Designing a nanobody against a CENP-V/GFA domain protein

How does a binder grip exposed hydrophobic side chains, spread across loops and strands, while satisfying the polar groups between them? That is the problem posed by this site on a CENP-V/GFA domain-containing protein from Desulfuromonadales.

Target sequence: MEGHFTGSCHCGEVAFEINGKVLNVVNCHCSICRKANGGVFSSFAVVPEEIFTVVKGGDSLTRYAMSDKGEKNFCSVCGAPVFNRNKLYPGIAVVPLGCFEEPARLTPQADIFCADRLPWVTPYGGSNCYDQGFDG

Starting nanobody: DVQLQESGGGLVQAGGSLRLSCAASGSILSMFLIGWWRQAPGKEREFVARIVSGEYILLADSVKGRFTISIDSAENTLALQMNRLKPEDTAVYYCFASGSGDYWGQGTQVTVSS

The predicted pose of the binder on its target:
């Protein structure tokens, strides 16, 4: 999925651009993401940091360490999550699909951490439901 | 499951070179991320180098210009060429892959004598 993508937090205080290839789009069912974002699963675009730019409101981002490896970055004004990083995936930004201006352009390709999936949630990736991590 | 096995570690004098290799039971080119971490005694495991989607290379600042990461698709191995080694590079080096899950190798010891 290659192109120009834009997005923001809910209040518009923080905005970003992506110019290039979105490497993957996934639904994450892990319990850390559920509690960190308040949803029953989270959909993310996975992008190299060099193509991800916070173009507005970088001073309004708050960083929260979700674990010794993962961090979330959310808008200090409206609370919306904007992107995550993880020390196991250096140089990668993980961006919630709900922040994109046109999220329908980014179709989830897989479900990950499905061992933690809530039993009443149907995976969007069909038969591509992995117990852990990404698969190509 | 993906199984990872490192090789190529050993004892080398400062300024010397070593080449580490990581064999995988699954296709390395199909993995989202594959790379090298290292752990010195009493320290946390730290990032060395990785390849994302077989294309995007990143190296830690401490090894830039000295280390090179590559994939040998014919042998289905990940390699780390380590040049101009320093005593500070002494550590257990681990192969790491992320795809259907997160997988670590058992590690290979690199010791750089002064």
């Amino acid at each position: 999925m290659e192109g120009h993508f834009t997005g923001s937090c809910h209040c518009g205080e923080v905005a970003f651009e992506i110019n290039g290839k979105v490497l993957n789009v996934v639904n994450c069912h892990c319990s850390i993401c559920r509690k960190a974002n308040g949803g029953v699963f989270s959909s993310f675009a996975v992008v190299p940091e060099e193509i991800f730019t916070v173009v507005k409101g970088g001073d309004s981002l708050t960083r929260y360490a979700m674990s010794d490896k993962g961090e979330k970055n959310f808008c200090s004004v409206c609370g919306a999550p904007v992107f995550n990083r993880n020390k196991l995936y250096p140089g990668i930004a993980v961006v919630p699909l709900g922040c994109f201006e046109e999220p329908a352009r980014l179709t989830p390709q897989a479900d990950i951490f499905c061992a933690d999936r809530l039993p009443w949630v149907t995976p969007y990736g069909g038969s591509n439901c992995y117990d852990q991590g990404f698969d190509g | 499951d993906v199984q990872l096995q490192e090789s190529g570690g050993g004892l080398v004098q400062a300024g010397g070179s070593l080449r580490l290799s990581c064999a995988a039971s699954g296709s390395i080119l199909s993995m989202f991320l594959i790379g090298w971490w290292r752990q010195a005694p009493g320290k946390e495991r730290e990032f060395v180098a990785r390849i994302v989607s077989g294309e995007y290379i990143l190296l830690a600042d401490s090894v830039k210009g000295r280390f090179t990461i590559s994939i040998d698709s014919a042998e289905n191995t990940l390699a780390l060429q380590m040049n101009r080694l320093k005593p500070e590079d002494t550590a257990v080096y681990y192969c790491f892959a992320s795809g259907s899950g997160d997988y670590w190798g058992q590690g290979t010891q690199v010791t750089v004598s002064s």

Every structure here is computed, and every effect comes from comparing modelled interfaces, not from measurement. Numbering runs sequentially along each chain, without an antibody scheme. Each mutant is made from the incumbent, the best design so far.

1. What do L33I in CDR1 and S98D and S100R in CDR3 do together? Prediction: A large loss. In the starting binder, Leu33 rests against target Tyr89, Ser98 grazes target Tyr89 and Phe134, and Ser100 shares a backbone hydrogen bond with that phenylalanine. The mutant cannot be placed reliably, so its contacts offer no explanation.

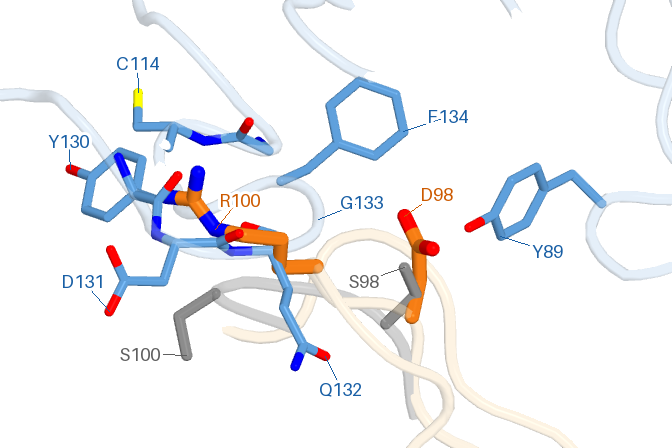
S98D and S100R overlaid on the earlier pose near target Tyr89 and Phe134, with old side chains gray, new ones orange and target residues blue. Only one of the repeated predictions is pictured each time, with dashes for its possible hydrogen bonds; a bond that most other predictions lack is treated as absent in the text.

2. How does S98D fare alongside F32L in CDR1? Prediction: The pair is strongly disfavored by the calculation. Binder Phe32 starts against target Val46 and Phe134, but again the mutant has no trustworthy pose. Suspicion falls on the shared S98D, although neither mutant isolates it.

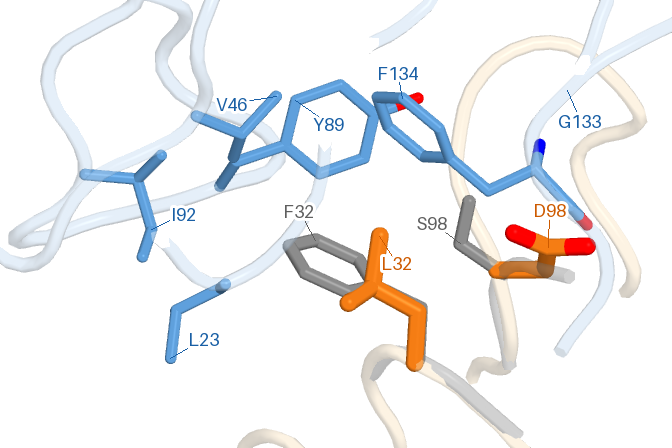
F32L and S98D overlaid on the earlier pose, near target Val46, Tyr89 and Phe134.

3. What follows from M31F in CDR1 with S100R? Prediction: The ranking is essentially unchanged. Binder position 31 has no lasting target contact with either side chain. Arg100 trades target Asp135 for Tyr130 and keeps the backbone bond to target Phe134, an interaction that needs no particular side chain.

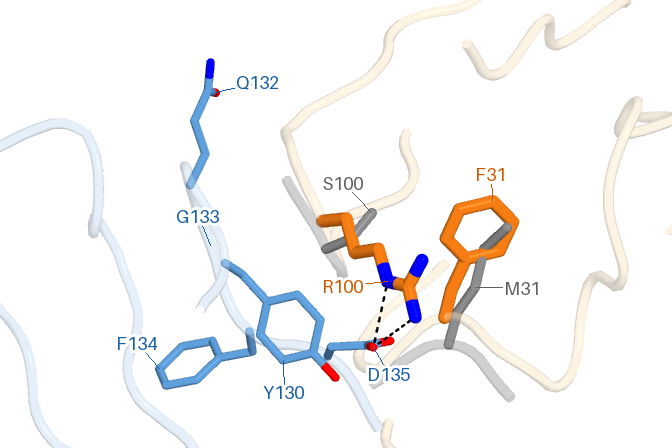
M31F and S100R, with target Tyr130, Phe134 and Asp135.

4. What if S100R accompanies G54N and Y56D in CDR2? Prediction: A gain, making this mutant the incumbent. Binder Asp56 keeps the tyrosine's contact with target Leu23 but loses target Pro48, while neighboring Glu55 now also meets Leu23. Neither Asn54 nor Arg100 engages the target steadily, and binder Gly99 loses its backbone bond to target Phe134. A better-seated CDR2 may be responsible, but no single mutation can take credit.

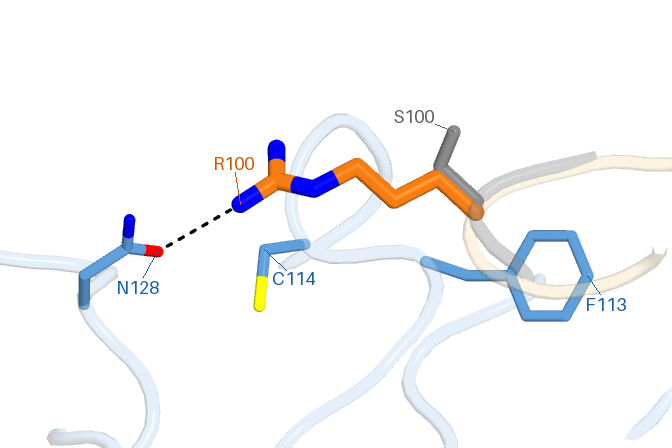
S100R, with the old binder overlaid on the new pose, near target Phe113, Cys114 and Asn128.

5. What does F96I do in CDR3? Prediction: It ranks far lower. Both side chains touch target Leu88, but with isoleucine the binder shifts. Target Tyr89 loses its contact with binder Phe32 and its hydrogen bond with binder Ser98, and framework Trp37 leaves target Pro90. The broad aromatic ring probably supports a seating that the smaller, branched isoleucine cannot.

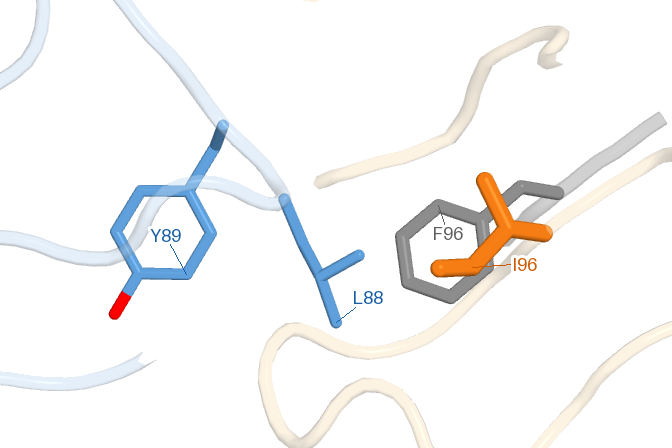
F96I beside target Leu88 and Tyr89.

6. How do L33I and the CDR3 mutation D102M combine? Prediction: They are expected to diminish binding. Binder Ile33 still meets target Tyr89, and Met102 lies against target Leu88, which the aspartate only brushes. Yet binder Phe32 leaves Tyr89, the Ser98 hydrogen bond breaks, and Trp37 exchanges target Pro90 for Lys87. The added hydrophobic contact apparently fails to cover these costs.

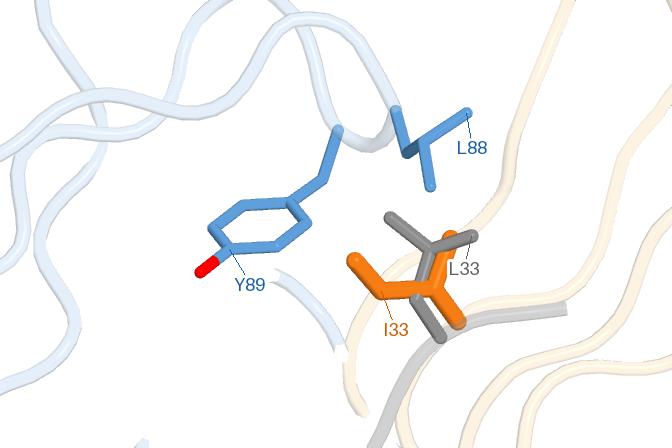
L33I beside target Leu88 and Tyr89.

7. What does M31F do alone? Prediction: It ranks about level with the incumbent, which stays. Neither methionine nor phenylalanine holds a target contact here, which probably explains the indifference.

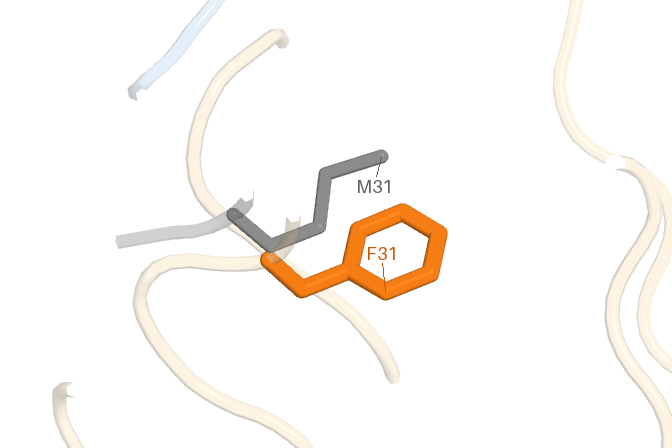
M31F, with no target residue near enough to draw.

8. What comes of R50W and L58V in CDR2? Prediction: The calculation strongly disfavors them. Like the arginine, binder Trp50 hydrogen-bonds to the backbone of target Pro90, and it adds contacts with target Tyr89 and Ile92. The shorter Val58, however, scarcely reaches Pro90. The binder moves, gaining polar contacts elsewhere but parting Val52 from target Ile92 and breaking Glu55's salt bridge to target Lys21. Either added bulk or lost reach could be responsible.

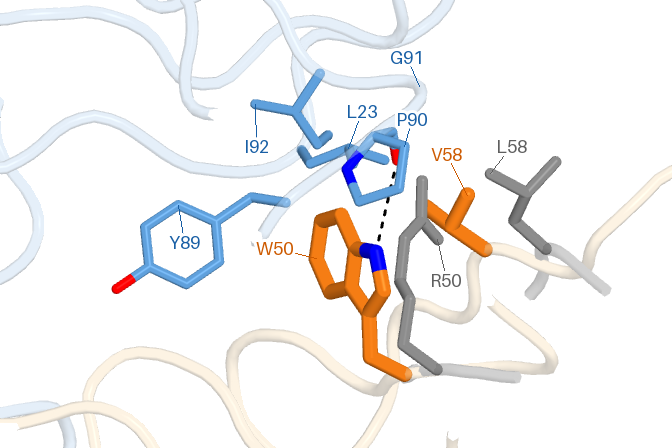
R50W and L58V around target Tyr89, Pro90 and Ile92.

9. What does F32L do alone? Prediction: It is expected to boost binding and joins the incumbent. Binder Leu32 keeps the contact with target Tyr89 and exchanges target Val46 for Phe134. A smaller hydrophobic side chain may fit better between these aromatic rings. This also hints that F32L is not the source of the loss in mutant 2, though the background differs.

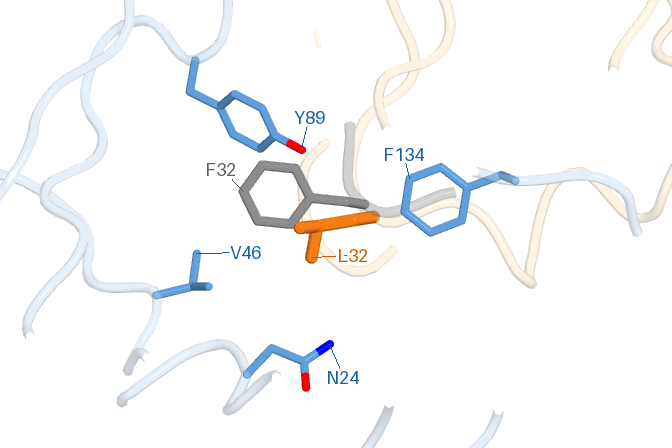
F32L among target Asn24, Val46, Tyr89 and Phe134.

10. What happens when L32F and D56Y restore the starting aromatics? Prediction: A large loss. Binder Phe32 touches target Leu23, Val46 and Phe134 but leaves Tyr89, while binder Tyr56 regains target Pro48. The pose changes, costing the Glu55 salt bridge, and binder Asp102 replaces Ser98 as hydrogen-bond partner of target Tyr89. The result agrees with mutant 9, but the share due to Tyr56 is unresolved.

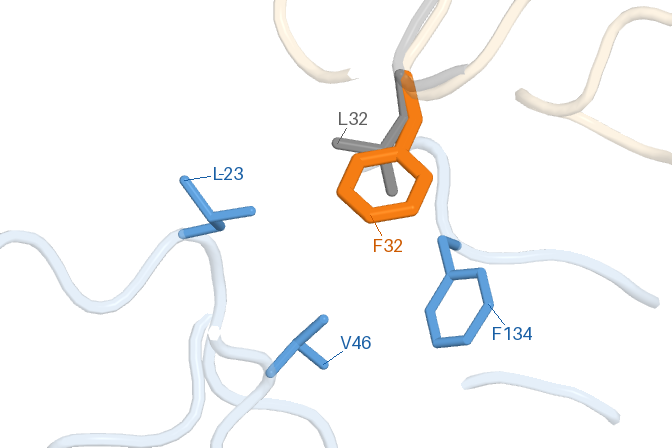
L32F, with the old binder overlaid on the new pose, near target Leu23, Val46 and Phe134.

11. How do F96V and Y103T fare in CDR3? Prediction: The mutant ranks lower. Binder Val96 still touches target Leu88, while Thr103 gives up a faint contact with target Gln132. Binder Leu32 leaves target Tyr89, Trp37 leaves target Pro90, and the Ser98 hydrogen bond disappears. The resemblance to F96I suggests that the missing ring at 96 matters.

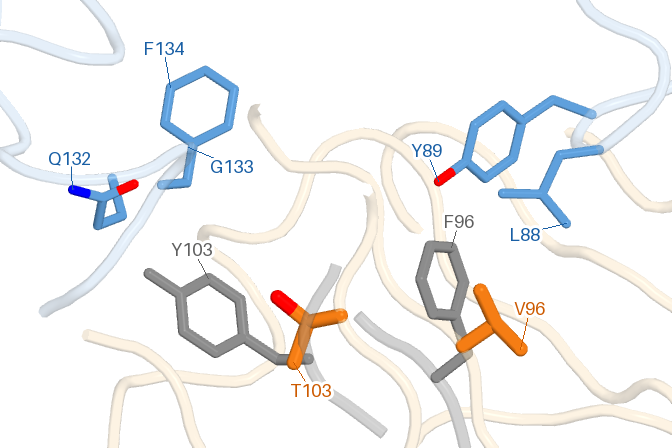
F96V and Y103T, with target Leu88, Tyr89 and Gln132.

12. What does S98D do alone? Prediction: It is expected to diminish binding sharply. Binder Asp98 stays against target Tyr89 but lacks serine's hydrogen bond to it. Binder Leu32 and Trp37 lose target Tyr89 and Pro90 respectively, and a new salt bridge from binder Asp102 to target Lys69 does not compensate. A small neutral hydroxyl likely suits this spot better than a carboxylate, which is costly to strip of water.

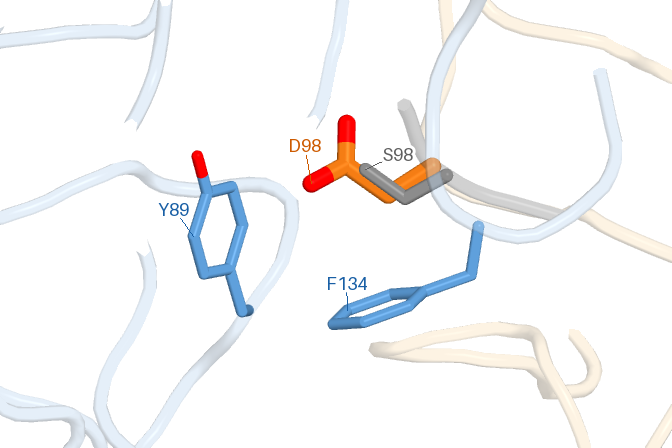
S98D beside target Tyr89 and Phe134.

13. What if M31F accompanies I34V in CDR1? Prediction: The pair is favored by the calculation, and both mutations enter the incumbent. Binder Met31 only skims target Phe134, and Phe31, Ile34 and Val34 make no steady target contact, so the contacts do not explain the gain. Since M31F alone is neutral earlier, I34V may act within the nanobody, but it is never tested separately.

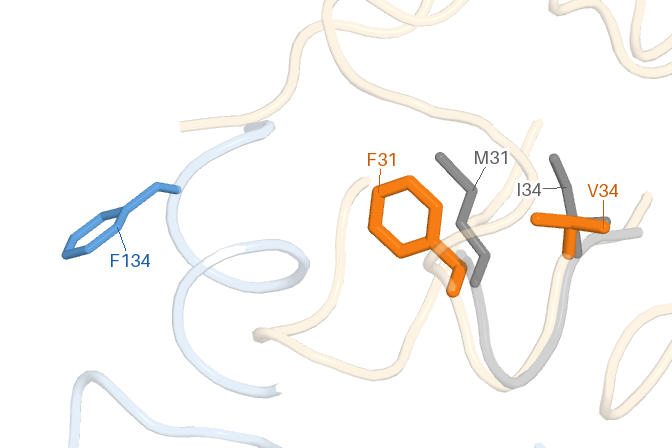
M31F and I34V, with target Phe134.

14. What is the effect of S53Y and L58M in CDR2? Prediction: They rank much lower. Binder Ser53 nestles against target Leu23, hydrogen-bonding to its backbone and to target Asn24. Tyr53 keeps the Asn24 bond and reaches target Val46 and Phe134, but abandons Leu23. Binder Met58 retains target Pro90 and adds Gly91, while binder Gly99 switches its backbone bond from target Phe113 to Gly133. Losing serine's close fit plausibly outweighs the added packing, though L58M may contribute.

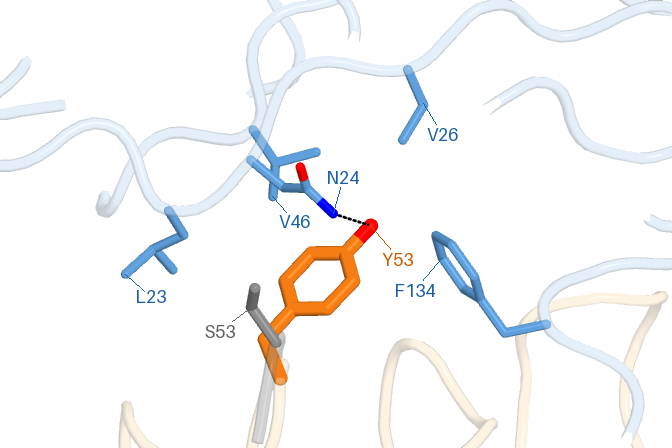
S53Y among target Leu23, Asn24, Val46 and Phe134.

15. How do S30F and L33F fare in CDR1? Prediction: They are heavily disfavored. Binder position 30 has no stable target contact before or after, and Phe33, like leucine, meets target Tyr89. That tyrosine nevertheless loses binder Leu32 and the Ser98 hydrogen bond, and Trp37 parts from target Pro90. Both L33I and L33F appear only in losing combinations, so leucine's particular shape may matter.

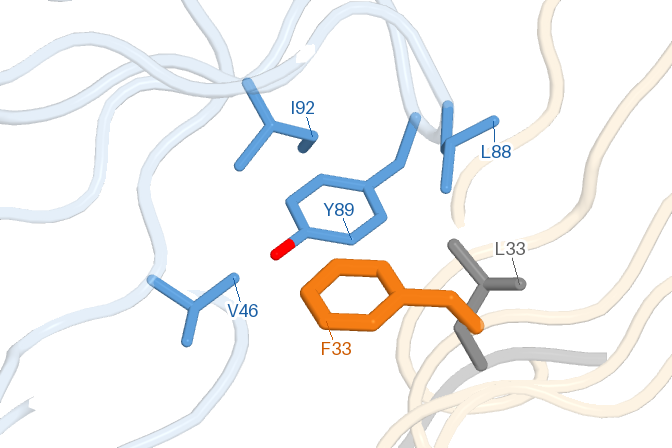
L33F among target Val46, Leu88, Tyr89 and Ile92.

16. What do R50Y in CDR2 and R100V in CDR3 bring? Prediction: A large loss. Binder Tyr50 preserves the bond to the backbone of target Pro90 and adds target Tyr89 and Ile92. Val100 settles against target Phe113 and Gln132, whereas arginine makes only glancing contacts. But the binder shifts, separating Leu32 from target Tyr89 and Val52 from target Ile92, and breaking Ser53's bond to target Leu23. As with R50W, a ring at 50 may displace its neighbors, although neither mutation is isolated.

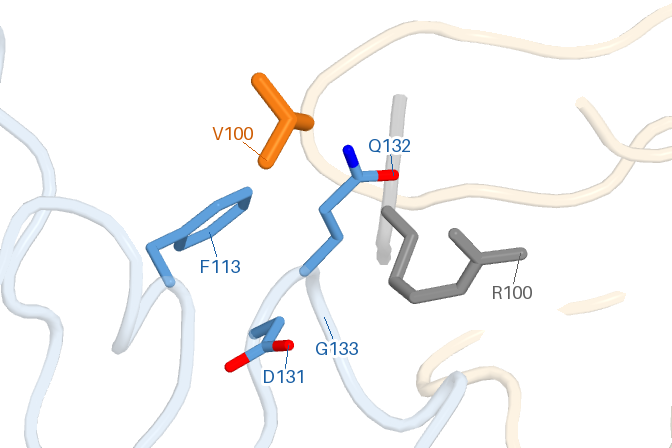
R100V, with the old binder overlaid on the new pose, near target Phe113, Gln132 and Gly133.

The best design overall is mutant 13, which carries M31F, F32L, I34V, G54N, Y56D and S100R. It ranks far higher than the start, and its interface is predicted with confidence.

Final sequence: DVQLQESGGGLVQAGGSLRLSCAASGSILSFLLVGWWRQAPGKEREFVARIVSNEDILLADSVKGRFTISIDSAENTLALQMNRLKPEDTAVYYCFASGRGDYWGQGTQVTVSS

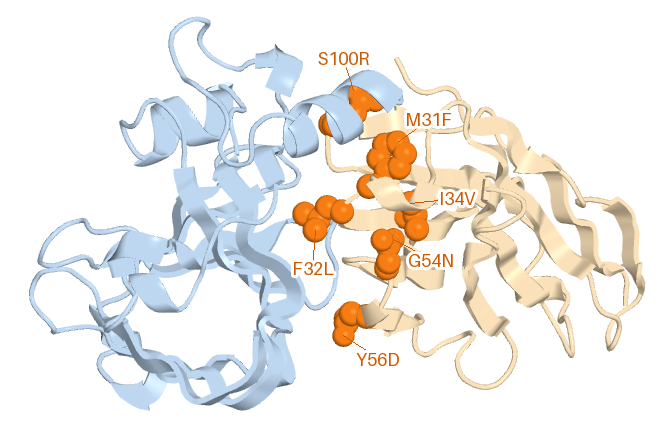
The whole final complex, with the target pale blue, the binder pale orange and side chains that differ from the start as orange spheres.

What does this target want from a binder? The predictions favor a close hydrophobic fit around its loop at Leu88, Tyr89 and Pro90. Binder Trp37, Phe96 and Trp104 cover the leucine, Leu32 and Leu33 meet the tyrosine, and Trp37, Phe47 and Leu58 surround the proline. Single mutations support leucine over phenylalanine at 32, phenylalanine over isoleucine at 96, and a hydrogen-bonding serine over aspartate at 98.

Around that core, the favored design sets Val52 against target Leu23 and Ile92 and pairs acidic Glu55 with target Lys21. Binder Arg50, Ser53 and Gly99 hydrogen-bond to the target backbone at Pro90, Leu23 and Phe113 respectively. Binder position 31 accepts either methionine or phenylalanine.

The predictions argue against a negative charge at binder position 98 and smaller branched residues at 96. With less certainty, because the mutations come in pairs, they also disfavor aromatic rings at 33, 50 and 53. Extra contacts repeatedly fail to pay when the fit around target Tyr89 and Pro90 loosens.